The target is chlorophyllide reductase from Devosia, possibly a single domain of it: MSPALKPVLFAALLSLTPTLAVAQTASSTDTGMISIAQVFELAERADGDRGARMAVTAYLAALGETTRALLQQAEARGISPVRCNTDISLTKHSVLEALHAAAPDSARWSNTPATPIIVADMFDRAGCL

The starting binder is a nanobody of 124 residues: QVQLVESGGGLVQAGGSLRLSCAASRRDDFFYYTAWFRQAPGKEREFVAKIRWTGRSTTYGDSVKGRFTISRDNAEYLVYLQMDSLKPEDTAVYYCAASKGYSSSDSTSGFEYWGQGTQVTVSS

Predicted complex (target, then binder):
Amino acid sequence: MSPALKPVLFAALLSLTPTLAVAQTASSTDTGMISIAQVFELAERADGDRGARMAVTAYLAALGETTRALLQQAEARGISPVRCNTDISLTKHSVLEALHAAAPDSARWSNTPATPIIVADMFDRAGCL
Amino acid sequence: QVQLVESGGGLVQAGGSLRLSCAASRRDDFFYYTAWFRQAPGKEREFVAKIRWTGRSTTYGDSVKGRFTISRDNAEYLVYLQMDSLKPEDTAVYYCAASKGYSSSDSTSGFEYWGQGTQVTVSS
């Protein structure tokens, strides 16, 4: 006699809760550039999130340092495309102000590149011409 | 490929007004300078006006100063040329031009991107 023809069926019920809300992160532009939306998101989170603070600080520092280094090399070789009254500089405040002035319509932020605007603002404030 | 698209050209009587518009074919493009040039038949292309990205620095050709105004709408990513007190001498094809370079220029060689042009005709 084979009393155990049926294996014990243990049905694990998967509770399908709606897994809403993948946190939206700002995307780069369609051409792969850092977007205004990405810069604003990092800056907004920076006070409460060390990762966001490190990311925005590194981005802004690298942008300013690279621009300055390239200008110094070009000037030393007599091929600088611009001449400035003061050294270029940027701050988190000056960057956010420039981005808001350049793109007041938030619908455009995810597809507007941030870096060219920040560089232009650095040049304007340094009196480069 | 980025192209600039002009609109707003047409026929107008002397003393009248027109507003030209310039848009980039790709909205994620950044141009440090945008300018208007014009070319009358048998003439070389002439500088009309330019505007720097911030909208705070404008330059005009002598023949249009005081009558034409270049402006920028950052919310719509448009550059305008308001042309007032039009004269028959303003008859030309008007071209939008743009540069990603930071150096200022009033010559055609300073601009990498060009529209196809829009005809403006001012009748007597």

The site is mostly helical. One stretch of the target carries Ala98, Ala101 and Ala102, and another runs from Pro116 to Arg125, mixing nonpolar side chains with the acidic Asp121 and Asp124. Arg108 and loop residues such as Val82, Pro104, Thr112, Cys128 and Leu129 complete the surface. Numbering is sequential along each chain and follows no antibody scheme.

All structures and outcomes here are computed, and no experiment backs any statement about binding. Each trial makes one mutation in the template, the best design so far, and is judged against it.

Trial 1 puts lysine in place of Tyr32, in the binder's CDR1, and the modelled interaction gets weaker. The tyrosine rests on the target's Ala120, whereas the lysine variant has no reliable placement on the target. An alanine offers only a small nonpolar surface, which a flat ring probably covers better than a flexible, charged chain.

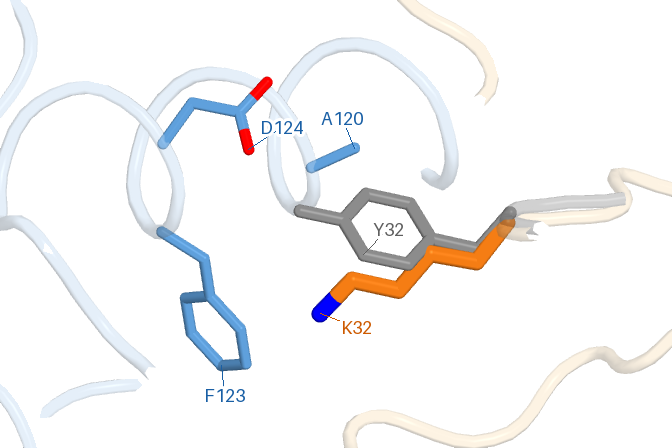
Lysine in place of Tyr32, overlaid on the template's pose near the target's Ala120, Phe123 and Asp124, with the old side chain gray, the new one orange and target residues blue. In every panel, a dashed line is a polar contact in that particular model; the text counts only contacts that most of the models share.

Trial 2 has glutamine in place of Phe30, also in CDR1. The modelled interaction weakens. Phenylalanine lies against the target's Pro116, Ile117 and Ala120, a continuous hydrophobic patch, and with glutamine the complex can no longer be predicted with confidence. A likely reason is that the amide needs hydrogen-bond partners, which these side chains cannot supply.

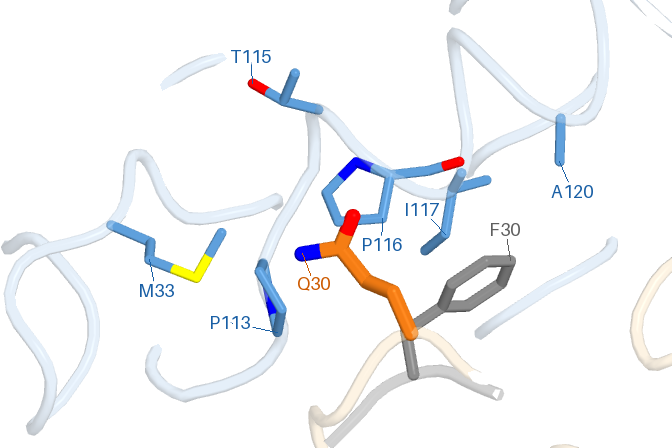
Glutamine in place of Phe30, overlaid on the template's pose beside the target's Pro116, Ile117 and Ala120.

With leucine in place of Asp28, trial 3 gives a weaker modelled interaction. This CDR1 aspartate sits against the target's Asn111, and the variant's position on the target is uncertain. Leucine is similar in shape but nonpolar, so it may suit a polar neighbour poorly, though so modest a contact does not fully explain the loss.

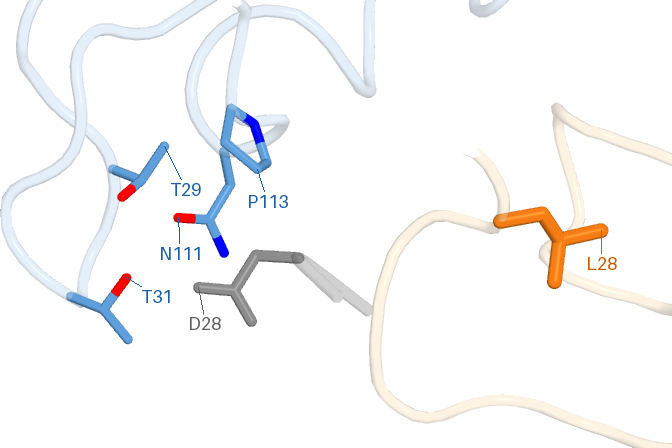
Leucine in place of Asp28, overlaid on the template's pose near the target's Thr31, Asn111 and Pro113.

Trial 4 moves to CDR2, with glycine in place of Arg52, and the modelled interaction becomes weaker. The arginine forms a salt bridge with the target's Asp124, while the glycine variant finds no dependable pose. Glycine removes the charge and the long chain together and also loosens the backbone, so this trial cannot tell which change matters.

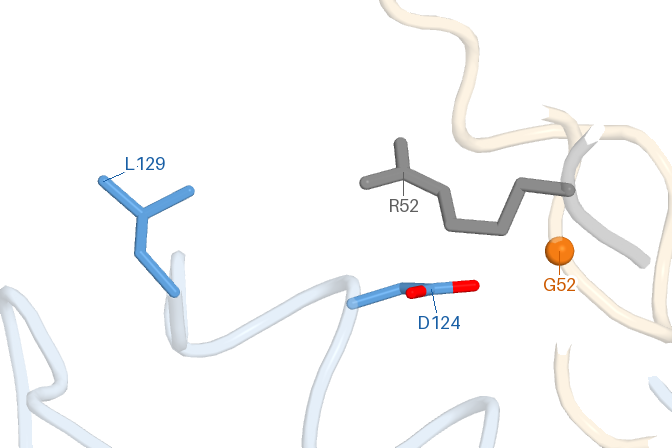
Glycine in place of Arg52, with the target's Asp124 and Leu129.

In trial 5, glycine in place of Tyr102 weakens the modelled interaction. This CDR3 tyrosine leans on the target's Val119 and Phe123, an aliphatic and an aromatic partner that both suit a ring. Without it, the binder has no well-defined place on the target, presumably because glycine leaves that hydrophobic surface uncovered.

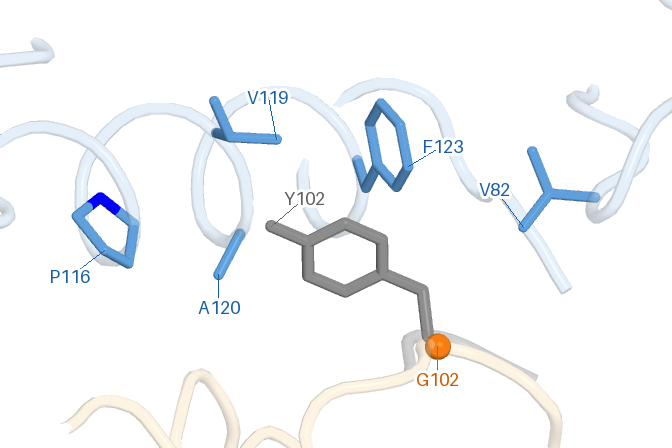
Glycine in place of Tyr102, overlaid on the template's pose by the target's Val82, Val119 and Phe123.

Trial 6 tests proline in place of Ser103, the neighbouring CDR3 residue, and the modelled interaction is weaker. Serine donates a hydrogen bond to the backbone of the target's Pro81. Proline has neither a hydroxyl nor a backbone NH to donate, and it constrains the loop. Either effect could account for the unreliable complex that results.

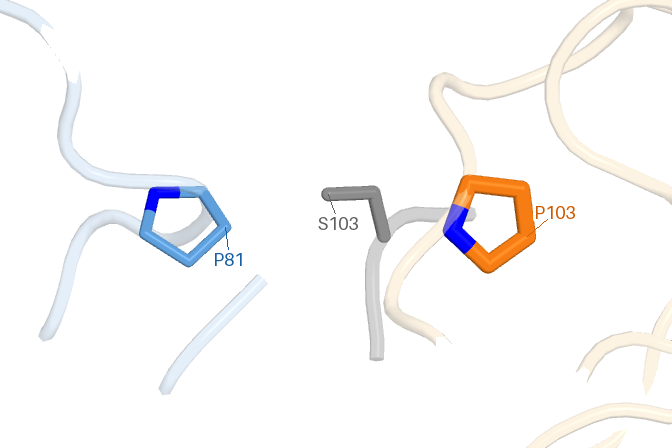
Proline in place of Ser103, next to the target's Pro81.

Threonine in place of Phe30 is the mutation in trial 7, and the modelled interaction gets weaker. The ring's contacts with the target's Pro116, Ile117 and Ala120 give way to an arrangement too uncertain to interpret. Threonine is short and partly polar. Together with the glutamine result, this suggests that the patch prefers a large nonpolar side chain.

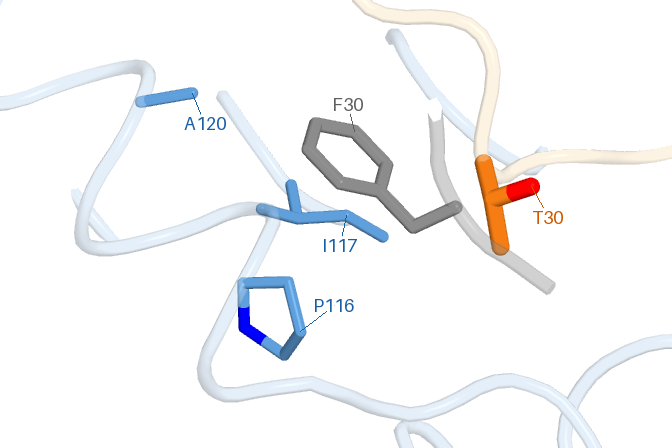
Threonine in place of Phe30, facing the target's Pro116, Ile117 and Ala120.

Trial 8 places arginine in place of Tyr102, which makes the modelled interaction weaker. Arginine is long enough, in principle, to reach the target's Val119 and Phe123 as the tyrosine does, yet no trustworthy pose emerges. Bulk alone seems insufficient, perhaps because a charged tip is costly to hold against a nonpolar surface.

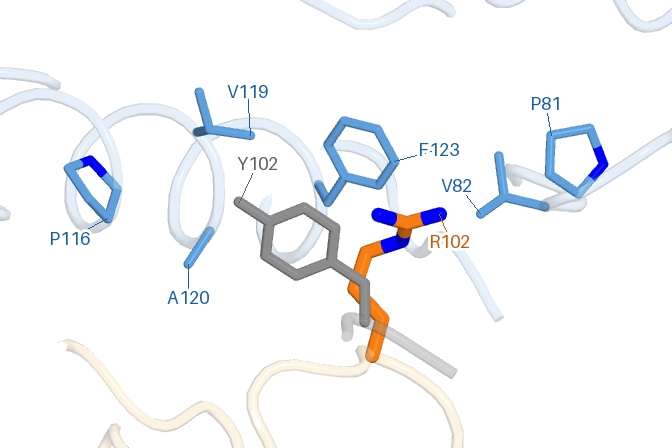
Arginine in place of Tyr102, among the target's Val82, Val119, Ala120 and Phe123.

For trial 9, the binder carries glutamine in place of Tyr102. The modelled interaction weakens here too, and the tyrosine's packing against the target's Val119 and Phe123 has no clear successor in a poorly defined complex. Glutamine is neutral, so unwanted charge cannot be the whole explanation at this position. The missing ring is the more likely common cause.

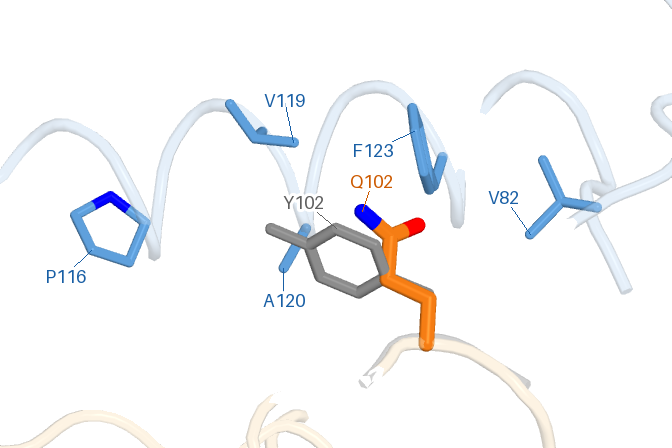
Glutamine in place of Tyr102, overlaid on the template's pose near the target's Val119 and Phe123.

Trial 10, with tyrosine in place of Arg52, yields a weaker modelled interaction. The salt bridge to the target's Asp124 is no longer possible, and the variant does not dock convincingly. Tyrosine has plenty of bulk, but it is broad and rigid where arginine is slender and flexible, so its shape may fit poorly here.

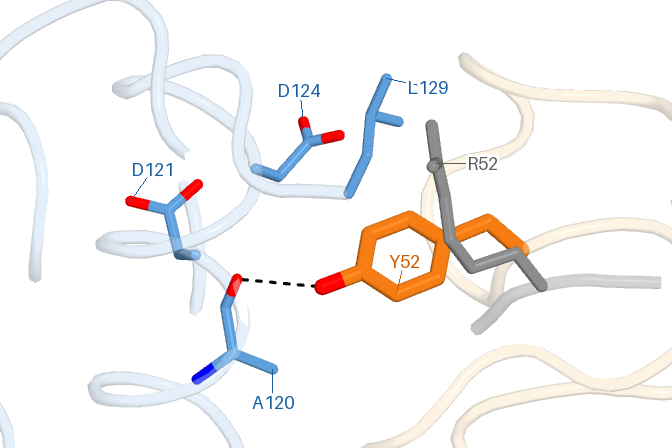
Tyrosine in place of Arg52, with the target's Ala120, Asp121, Asp124 and Leu129.

Aspartate in place of Ser103 makes the modelled interaction weaker in trial 11. The serine's hydrogen bond to the backbone of the target's Pro81 has no identifiable replacement, since the pose is in doubt. A carboxylate cannot donate to a backbone carbonyl and would tend to repel it. As with proline, the loss of a small donor is a plausible cause.

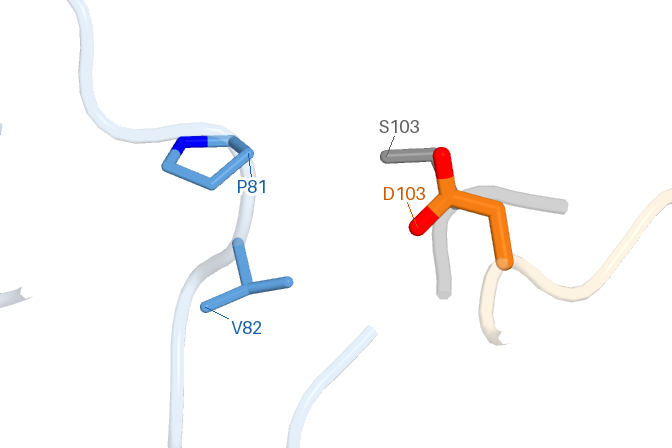
Aspartate in place of Ser103, beside the target's Pro81 and Val82.

Trial 12 introduces aspartate in place of Tyr102, and the modelled interaction gets weaker. A short, charged side chain is a poor stand-in for a ring lying on the target's Val119 and Phe123, and the binder's placement is again unresolved. Glycine, arginine, glutamine and aspartate all lose to tyrosine, which points to a need for a broad hydrophobic face.

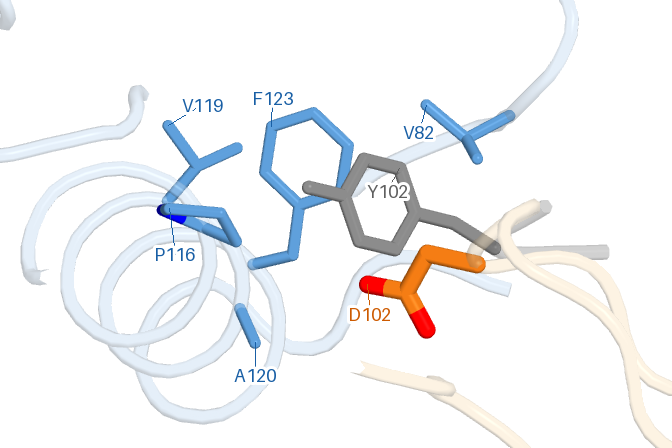
Aspartate in place of Tyr102, overlaid on the template's pose near the target's Val82, Val119 and Phe123.

Trial 13 puts lysine in place of Thr58, in CDR2, and the modelled interaction gets stronger. Neither residue makes a lasting contact with the target, although the binder's Trp53 now also touches the target's Asp121. The contacts do not really explain the gain. An indirect effect on the loop, or a distant attraction to the target's aspartates, is possible. Lys58 is kept in the template.

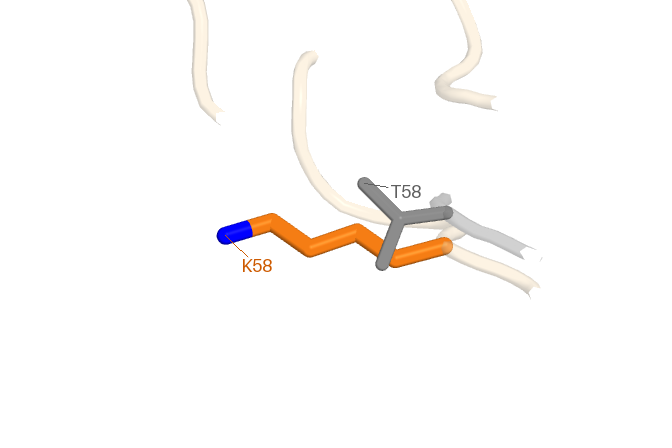
Lysine in place of Thr58, with no target residue close enough to be drawn.

With methionine in place of Arg52, trial 14 makes the modelled interaction much stronger. The salt bridge with the target's Asp124 gives way to plain packing against the same residue, and the pose shifts. In CDR1, the binder's Arg27 gains a salt bridge with the target's Asp105, and the backbone of Asp29 hydrogen-bonds to the target's Arg108. Phe30 leaves the target's Pro116 and Ala120 and picks up Ala102, while Tyr102 loses the target's Phe123.

The original salt bridge is therefore dispensable. Methionine keeps a long, flexible chain, which glycine and tyrosine lack, and carries no charge, a combination that may let the binder settle better against the helix. Met52 joins Lys58 in the template.

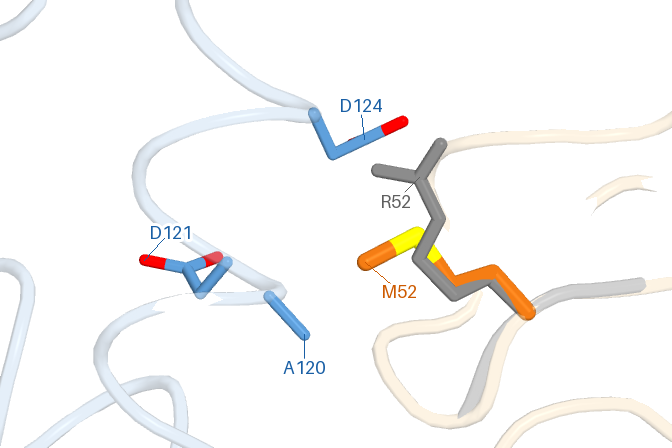
Methionine in place of Arg52 near the target's Ala120, Asp121 and Asp124, with the old binder overlaid on the new pose.

In trial 15, leucine in place of Trp53 strengthens the modelled interaction. In the template, this CDR2 tryptophan hydrogen-bonds to the backbone of the target's Ala98 and spreads over Ala101, Ala102, Ile117, Ala120 and Asp121. Leucine touches only Ala102. However, the binder's Met52 now reaches the target's Ala120 and Asp121, and Tyr33 gains a hydrogen bond to Asp124.

The recent links from the binder's Arg27 to Asp105 and from Asp29 to Arg108 disappear, as does a salt bridge from Arg56 to the target's Asp121. The smaller side chain seems to make room for its neighbours to approach the helix, which would explain a gain despite these losses. Leu53 is carried forward.

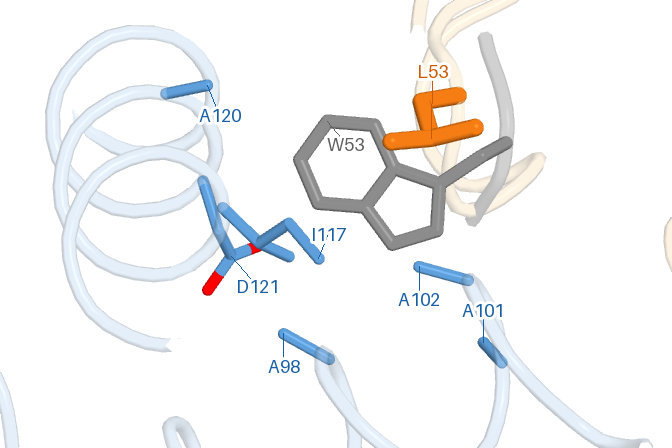
Leucine in place of Trp53, with the target's Ala98, Ala101, Ala102, Ile117, Ala120 and Asp121.

Trial 16 has lysine in place of Met52, and the modelled interaction becomes much weaker. Methionine lies across the target's Ala120, Asp121 and Asp124. Lysine touches Asp124 and forms a salt bridge with it, but it loses the other residues, and the binder adopts a different pose. Both lysine and arginine pair with this aspartate and both fare far worse than methionine, which suggests that nonpolar packing is worth more here than an ion pair. The template keeps Met52.

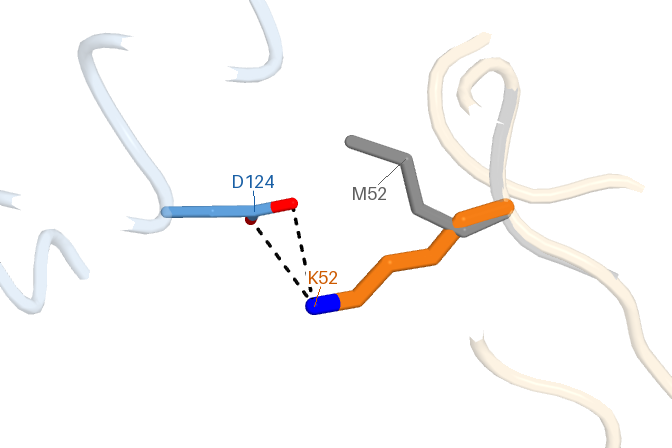
Lysine in place of Met52 by the target's Asp124, with the old binder overlaid on the new pose.

The best design overall comes from trial 15 and combines Met52, Leu53 and Lys58. Its interface is predicted with confidence, and its modelled interaction is much stronger than that of the starting binder.

Its sequence is: QVQLVESGGGLVQAGGSLRLSCAASRRDDFFYYTAWFRQAPGKEREFVAKIMLTGRSKTYGDSVKGRFTISRDNAEYLVYLQMDSLKPEDTAVYYCAASKGYSSSDSTSGFEYWGQGTQVTVSS

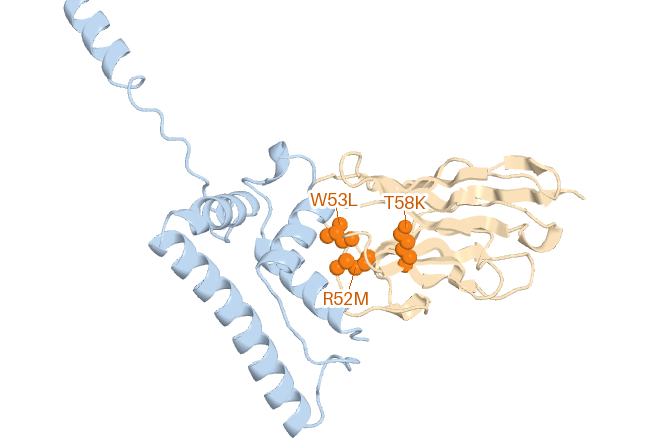
The whole final complex, with the target pale blue, the binder pale orange and the side chains that differ from the start as orange spheres.

For this target, the predictions favor aromatic cover for the nonpolar surface. In the final model, the binder's Phe30 lies on the target's Arg108, Thr112 and Ile117, Tyr32 on Pro116, Ile117 and Ala120, and Tyr102 on Val119, Ala120 and Phe123. Small, polar or charged replacements for these rings are best avoided, although they were tried only in the starting design. The same caveat applies to keeping Asp28 and Ser103, the latter now resting against the target's Leu129.

In CDR2, the predictions favor a flexible, uncharged methionine at 52, leucine over the bulkier tryptophan at 53 and, for reasons that remain unclear, lysine at 58. The target's Asp124 still has polar partners, with hydrogen bonds from the binder's Tyr33 and Ser57 and a salt bridge from Arg56, though none of these was tested by mutation. Position 52 appears best used for packing along the helix, so glycine, tyrosine and a positive charge are the choices to avoid there.